Researcher: The target is S-adenosylmethionine decarboxylase proenzyme from the Parcubacteria group, possibly just one domain of it: MHSKRFHNIFDFENRSASIGDREAMRNLVQKIADAVDMKILEGPIIAEGVQSNPGLSALAIIDFSHISIHTFTKYNEALVDVFSCKQYDRGRVLNVVKEALSTPETKIRQQEVWWG

The starting binder is a 120-residue nanobody: EVQLVESGGGLVQPGGSLRLSCTTSTSFFNNYLMGWYRQAPGKQRELVASIASRGFTNYADSMKGRFTISRDNARNTVFLEMNNLTTEDTAVYYCNALDVGLDDQIKSYWGQGTQVTVSS

Folding the sequences together gives this model.
């Protein structure tokens, strides 16, 4: 039996502009980590996009897992990726990210990803 | 169905202040991200401010420092304190309740709007 992989991706169209600085991004990563009951071991590493693809990206290592968030200012999009070898409550994650990234015009797609 | 009732709009001179209120009909007020939006003639509706049940706020850049959003969860009411108003703030202001539930659907409810007019 292979190691278990729990991997959910949340794609936001017409996202909220509320995650506009490094502190807001860091706080969102922390809230996601809390929602999955895991500690941040490293990061988040936060970087700004290049001139042709502006936005903020964050990447964190959590216990047996990672969290990544990418915002795309040009298209008001966001991508949230939560991977873990330990099961977590997708609904709790979705609640946190909807609160941070949603407007009335937002559309969300989520996918559970299996690989290996 | 969530019903929202705005109040507090009106005519005000530049530099003046207004306080908007929005009361909701839901017994599940804590499940909603509450927000104020505005729409000036010929423009798209834009976020002014939003506030989560846990108190996290978000402001459009142009409103920071002048506007304050707050909520009273016991009374199912959200407020917008608007200070140092200018003619650029003239718009219809709408209350919105956005359901932050556990699914991937965005479901929200709008109030009828309240007119704010800033004119000398």
């Amino acid at each position: 039996m292979h190691s278990k992989r729990f991997h959910n991706i949340f794609d936001f169209e017409n996202r909220s502009a509320s995650i506009g600085d490094r502190e807001a991004m860091r706080n969102l990563v922390q809230k996601i980590a809390d929602a999955v009951d895991m500690k941040i071991l490293e990061g988040p590493i936060i970087a700004e996009g290049v001139q042709s693809n502006p936005g903020l990206s964050a990447l964190a290592i959590i216990d047996f897992s990672h969290i990544s968030i990418h915002t795309f200012t040009k298209y008001n999009e966001a991508l949230v990726d939560v991977f873990s070898c330990k099961q977590y409550d997708r609904g709790r994650v979705l609640n946190v990210v909807k609160e941070a990234l949603s407007t009335p015009e937002t559309k969300i797609r989520q996918q559970e990803v299996w690989w290996g | 169905e969530v019903q929202l009732v705005e109040s507090g709009g009106g005519l005000v001179q530049p530099g003046g202040s207004l306080r908007l209120s929005c009361t909701t009909s839901t017994s599940f007020f804590n499940n909603y991200l509450m927000g104020w939006y505005r729409q000036a003639p010929g423009k798209q509706r834009e976020l002014v401010a939003s506030i989560a049940s846990r108190g996290f706020t978000n402001y459009a850049d142009s409103m920071k420092g002048r506007f304050t959003i707050s909520r009273d969860n016991a009374r199912n009411t959200v407020f917008l304190e608007m200070n140092n108003l200018t003619t650029e703030d003239t718009a219809v202001y709408y209350c919105n309740a956005l359901d932050v539930g556990l699914d991937d659907q965005i479901k929200s409810y709008w109030g009828q709007g309240t007119q704010v007019t800033v004119s000398s």

Where does it sit?

Modeller: Its CDR3 lies across a target helix bearing Asn95, Lys98 and Glu99, the following loop around Pro104, and a strand carrying Ile108. CDR2 reaches the target's Glu99 and Ser16, while framework residues Tyr37 and Trp110 rest against target Pro104. Numbering is sequential along each chain, not an antibody scheme. All structures and binding changes here are computed rather than measured.

Researcher: Does the F56W/D99Y/L102V mutant represent an improvement in binding?

Modeller: No, a large predicted regression. In the starting binder, Phe56 grazes target Lys31, Asp99 makes a backbone hydrogen bond with target Lys98, and Leu102 leans on target Gly91. The mutant has no reliable placement, and no single replacement can be blamed.

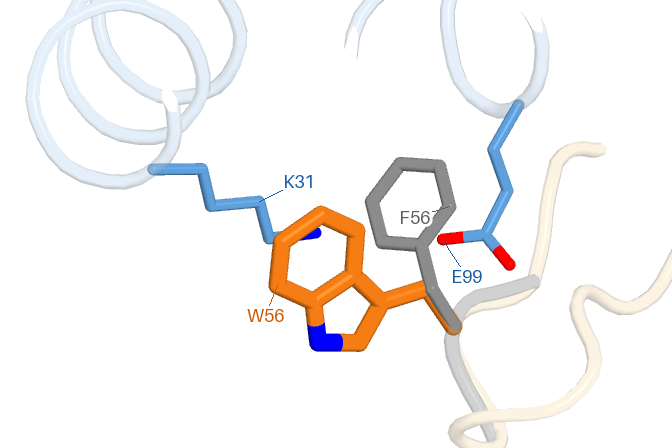
F56W is laid onto the earlier pose, with the old side chain gray, the new one orange, and target Lys31 and Glu99 blue. These views use one predicted model apiece and draw its polar contacts as dashes; the text follows the consensus of the predictions, so the two can differ.

Researcher: Classify S53P/F56H/N96S as affinity-enhancing, affinity-reducing or neutral.

Modeller: Strongly affinity-reducing, as modelled. The binder's Ser53, Phe56 and Asn96 only brush the target's Glu99, Lys31 and Pro104, respectively, yet no convincing complex emerges once they change. Proline may distort CDR2, but its effect isn't isolated.

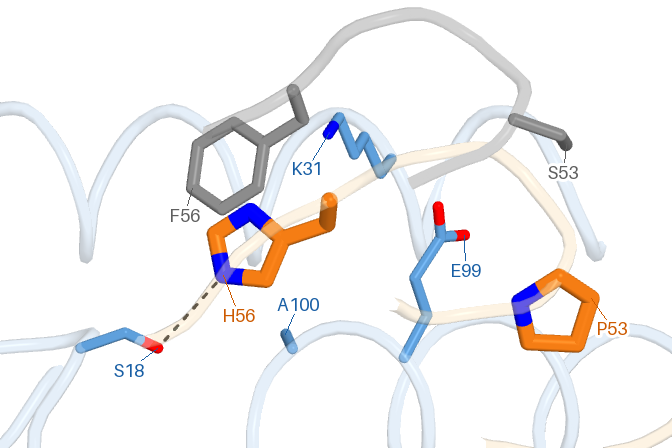
F56H and S53P are shown with target Ser18, Lys31, Glu99 and Ala100.

Researcher: I'd welcome your opinion on whether N30R pushes affinity up or down.

Modeller: Sharply down, in the prediction. Asn30 in CDR1 has no stable contact with the target, but arginine there leaves the binding pose uncertain. The contacts don't explain this result.

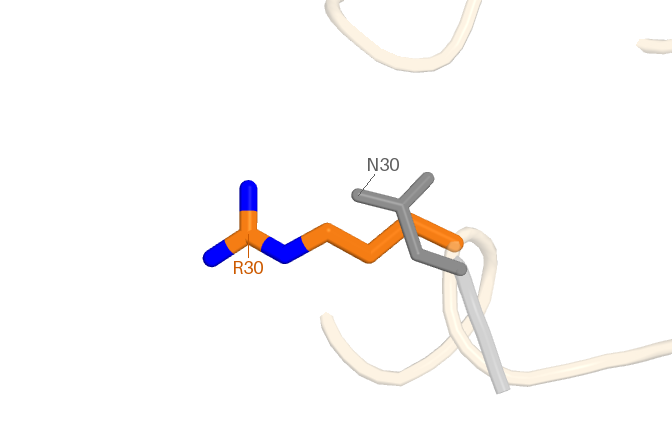
N30R is shown, with no target residue near enough to draw.

Researcher: Does D104T improve binding?

Modeller: Yes, a predicted improvement, and it becomes the running best. Asp104 in CDR3 touches target Ile108, whereas threonine meets both Ile108 and Leu94. Trading a charge for a small side chain with a methyl group plausibly suits these hydrophobic neighbours. Elsewhere, binder Val100 gains packing against target Asn95, while binder Asp99 and Gly101 lose their backbone hydrogen bonds with target Lys98.

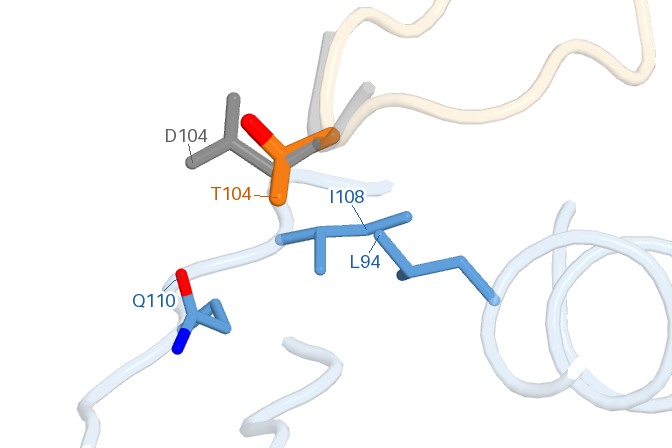
D104T appears beside target Leu94, Ile108 and Gln110.

Researcher: How would you classify I106L, added to that design?

Modeller: Affinity-reducing, by prediction. Ile106 in CDR3 contacts target Pro104, Thr106 and Ile108, and leucine lets go of Pro104. Binder Val100 also loses its hold on target Asn95 and Glu99. Since the two side chains are equal in size, the position of the branch probably matters.

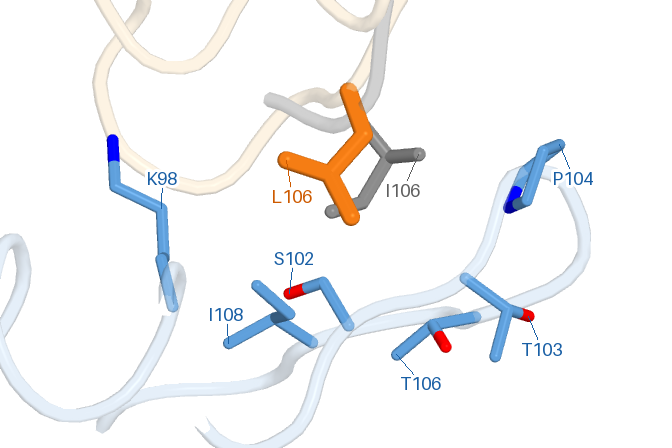
I106L is shown among target residues including Pro104, Thr106 and Ile108.

Researcher: Does F56W/N58I/D103L push affinity up or down?

Modeller: Far down, as computed. In the running best, Phe56 nestles against target Asn27, Lys31 and Ala100, and Asn58 skims target Ala17 and Ser18. Binder Asp103 has a salt bridge and a backbone hydrogen bond with target Lys98. The mutant cannot be placed with confidence. Tryptophan may be too bulky and leucine cannot form the salt bridge, but their effects aren't separable.

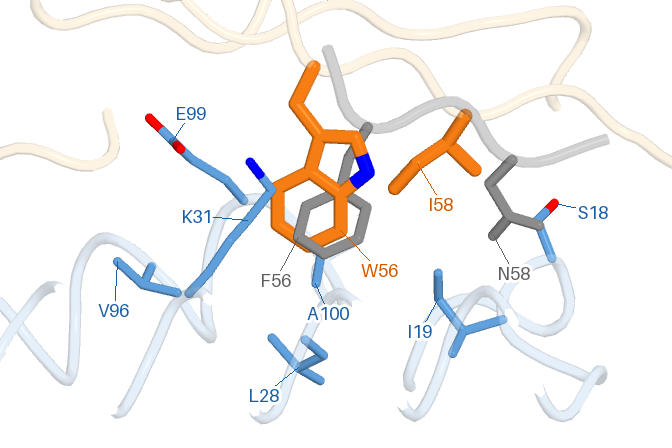
F56W and N58I are shown with target residues including Ser18, Ile19, Lys31 and Ala100.

Researcher: Is T57I/V100I/Q105D an improvement?

Modeller: No, a predicted regression. Position 57 in CDR2 makes no lasting contact either way. In CDR3, Ile100 keeps valine's contact with target Glu99 but loses the packing and backbone hydrogen bond with Asn95, and Asp105 loses glutamine's backbone hydrogen bond with target Lys98. Binder Phe56 gains contact with Glu99, but binder Asp103 loses its salt bridge, and binder Leu98 and Thr104 leave target Pro104 and Leu94. CDR3 seems to loosen broadly.

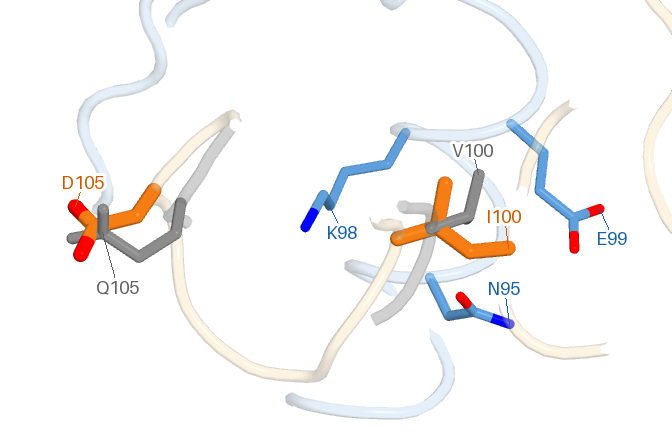
V100I and Q105D appear with target Asn95, Lys98 and Glu99.

Researcher: Classify T104R as enhancing, reducing or neutral.

Modeller: It is predicted to reduce affinity greatly. Binder Thr104 fits against target Leu94 and Ile108, while arginine yields no dependable pose. A long, charged side chain probably suits that hydrophobic patch poorly.

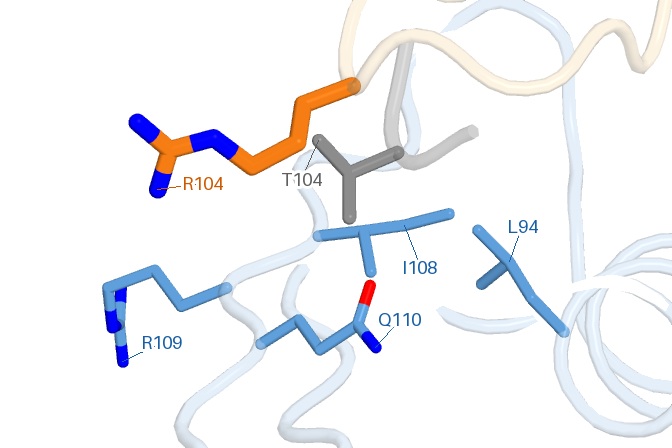
T104R is shown with target Leu94, Ile108, Arg109 and Gln110.

Researcher: Which way does S108Q move affinity?

Modeller: Steeply down, according to the prediction. Ser108 in CDR3 lies against target Pro104, and with glutamine the complex is uncertain. There may be too little room for a longer side chain where several binder residues surround that proline.

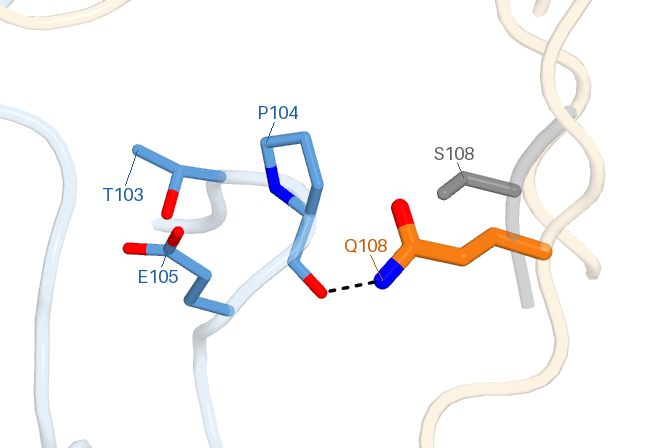
S108Q appears beside target Thr103, Pro104 and Glu105.

Researcher: Does D103P represent an improvement?

Modeller: No, a large computed regression. Binder Asp103 holds target Lys98 through a salt bridge and a backbone hydrogen bond, and the proline mutant finds no clear pose. Proline lacks an amide hydrogen and restricts the backbone, so it may disrupt the loop shape behind that hydrogen bond.

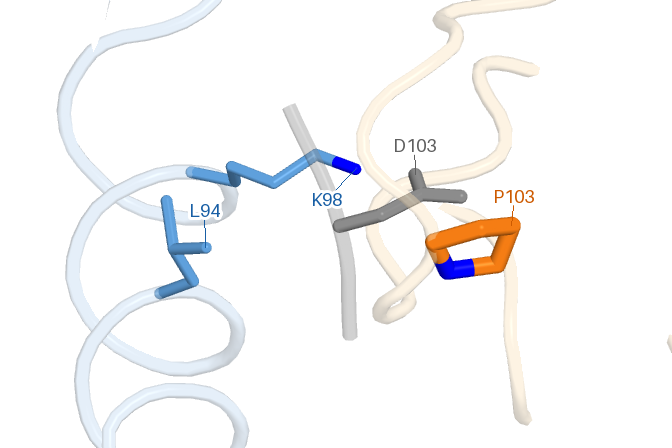
D103P is laid onto the earlier pose near target Leu94 and Lys98.

Researcher: How do you classify D99F/L102F/T104L?

Modeller: Strongly affinity-reducing, as modelled. In CDR3, Asp99 grazes target Lys98, Leu102 rests on target Gly91 and Asn95, and Thr104 meets target Leu94 and Ile108. With all three enlarged, no trustworthy placement remains. Their combined bulk may outweigh any benefit from added hydrophobic surface.

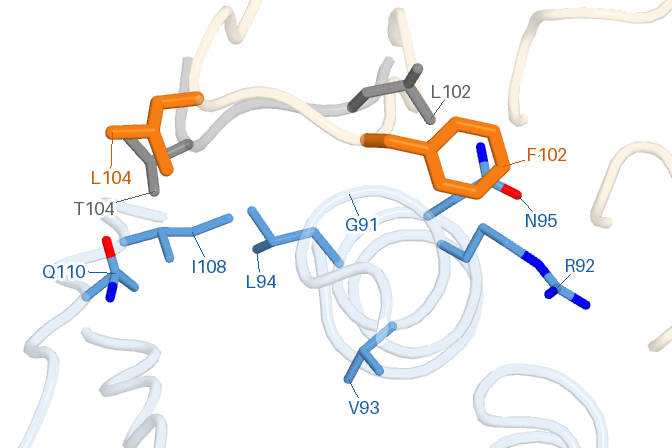
L102F and T104L are laid onto the earlier pose near target residues including Gly91, Leu94, Asn95 and Ile108.

Researcher: What is your opinion of R54S/T57I/G101S, up or down?

Modeller: Up in predicted affinity, so all three replacements join D104T in the running best. In CDR2, Arg54's salt bridge with target Glu99 becomes a hydrogen bond from serine, and position 57 still has no steady contact. Binder Ser101, like the glycine, only brushes target Asn95 and Lys98. Binder Asp103 gains a salt bridge with target Arg90, while binder Val100 and Leu102 lose their contacts with target Asn95 and Gly91. A shorter residue at 54 may let CDR2 settle better, but the credit belongs to the set.

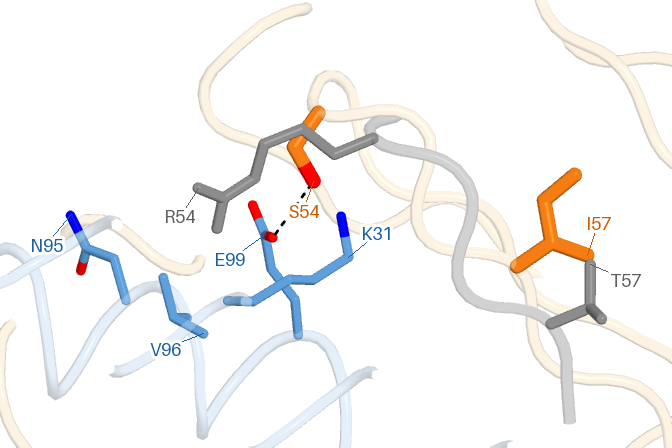
R54S and T57I are shown with target Lys31, Asn95, Val96 and Glu99.

Researcher: Does D99Q/T104F/S108F improve on that?

Modeller: No, a large predicted regression. Binder Thr104 sits against target Ile108, while binder Asp99 and Ser108 lightly touch target Lys98 and Pro104. The mutant has no credible pose. Crowding by the phenylalanines would fit the earlier single replacements at 104 and 108, though neither is isolated here.

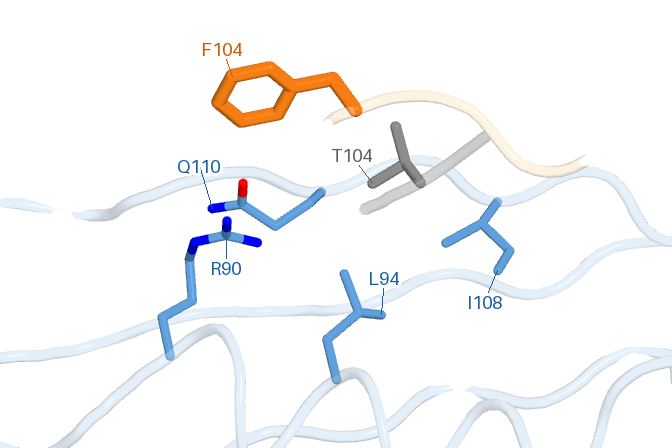
T104F is laid onto the earlier pose near target Arg90, Leu94, Ile108 and Gln110.

Researcher: Classify S53Y for me.

Modeller: Neutral in the prediction, so the running best stays. Ser53 in CDR2 has no stable contact, and tyrosine just reaches target Glu99. The ring apparently finds room but little to hold.

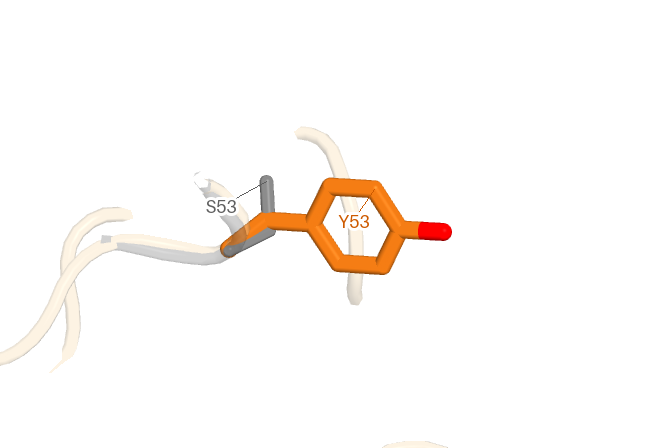
S53Y is shown, with no target residue close enough to draw.

Researcher: Does L33I/S53Y/D103G send affinity up or down?

Modeller: Up, as computed, and this mutant becomes the running best. In CDR1, Ile33 keeps leucine's contact with target Glu99 and adds Ser102. Binder Tyr53 again only grazes Glu99. Binder Gly103 gives up aspartate's salt bridge with target Arg90 and its packing against Leu94, but keeps the backbone hydrogen bond with Lys98, suggesting that the backbone matters more here than the charge. In CDR2, Ser54 adds a backbone hydrogen bond with target Glu99, and Asn58 gains a hydrogen bond with target Ser16 and contact with Ala17. Since S53Y alone is neutral, the gain probably involves one or both of the other replacements.

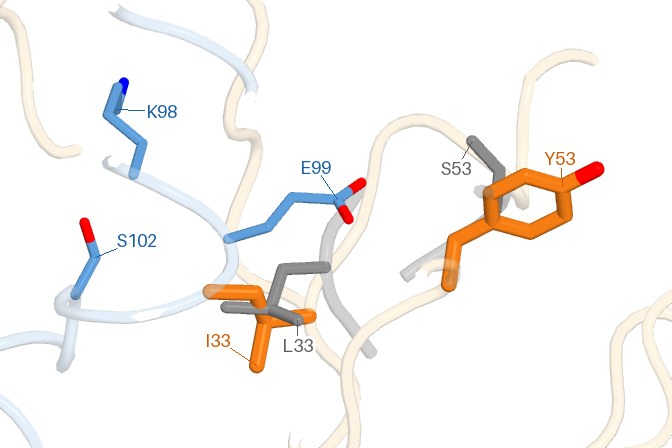
L33I and S53Y appear with target Lys98, Glu99 and Ser102.

Researcher: Is L98Y/V100R/S101A an improvement in binding?

Modeller: No, a large regression is expected. In CDR3, Leu98 lies along target Ser102, Thr103 and Pro104, Val100 rests on target Lys98 and Glu99, and Ser101 skims the same helix. The mutant's placement is unresolved. Tyrosine could crowd the target loop, and arginine could be repelled by Lys98, but both are inferences.

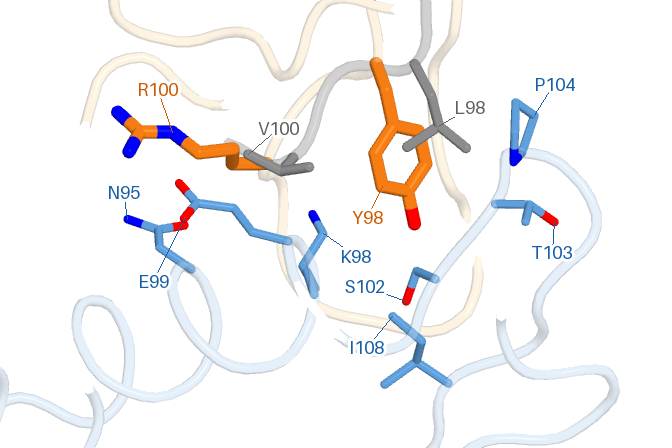
L98Y and V100R are shown with target residues including Lys98, Glu99, Ser102 and Pro104.

Researcher: Is A52N/S54D/T104S enhancing, reducing or neutral?

Modeller: Strongly affinity-reducing, by prediction. Binder Ala52 touches target Glu99, binder Ser54 hydrogen-bonds to that glutamate and leans on target Lys31, and binder Thr104 contacts target Ile108. No reliable complex emerges after the replacements. Aspartate may repel Glu99, asparagine may crowd it, and serine lacks threonine's methyl group, so any of them could contribute.

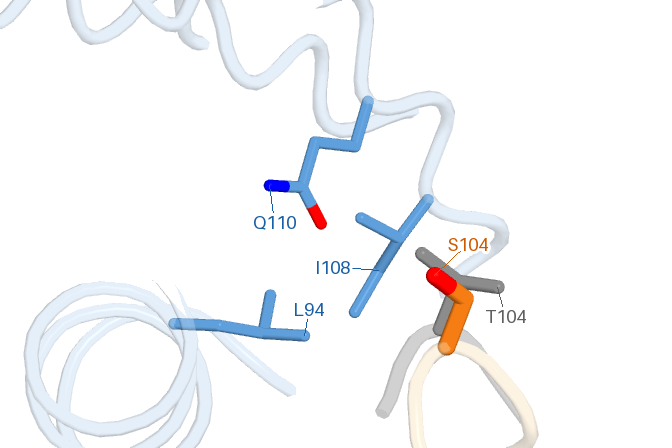
T104S appears beside target Leu94, Ile108 and Gln110.

Researcher: Which design is best overall?

Modeller: The one carrying L33I/S53Y/R54S/T57I/G101S/D103G/D104T. It is predicted to bind far better than the start, with a confidently modelled interface. Its sequence is: EVQLVESGGGLVQPGGSLRLSCTTSTSFFNNYIMGWYRQAPGKQRELVASIAYSGFINYADSMKGRFTISRDNARNTVFLEMNNLTTEDTAVYYCNALDVSLGTQIKSYWGQGTQVTVSS

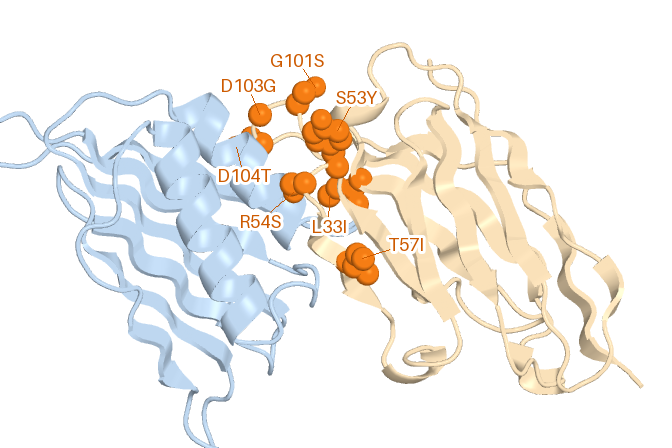
The whole final complex shows the target in pale blue, the binder in pale orange, and side chains that differ from the start as orange spheres.

Researcher: So what does this target want from a binder?

Modeller: The predictions favor hydrophobic cover around target Pro104, supplied by the binder's Tyr37, Leu98, Ile106 and Trp110, with isoleucine preferred to leucine at 106. Target Lys98 is held by backbone hydrogen bonds with binder Gly103 and Gln105. Target Glu99 is surrounded by the binder's compact, uncharged Ile33, Ala52 and Val100, with Ser54 providing hydrogen bonds. Binder Phe56 lays an aromatic ring against target Ile19, Leu28, Lys31 and Ala100, binder Asn58 offers a polar partner to target Ser16, and threonine at binder position 104 suits target Ile108.

They disfavor proline at binder position 103, arginine at 30 or 104, and glutamine at 108. Extra bulk across CDR3, replacing Phe56, and an acid facing target Glu99 also look risky, though that evidence comes from combined replacements.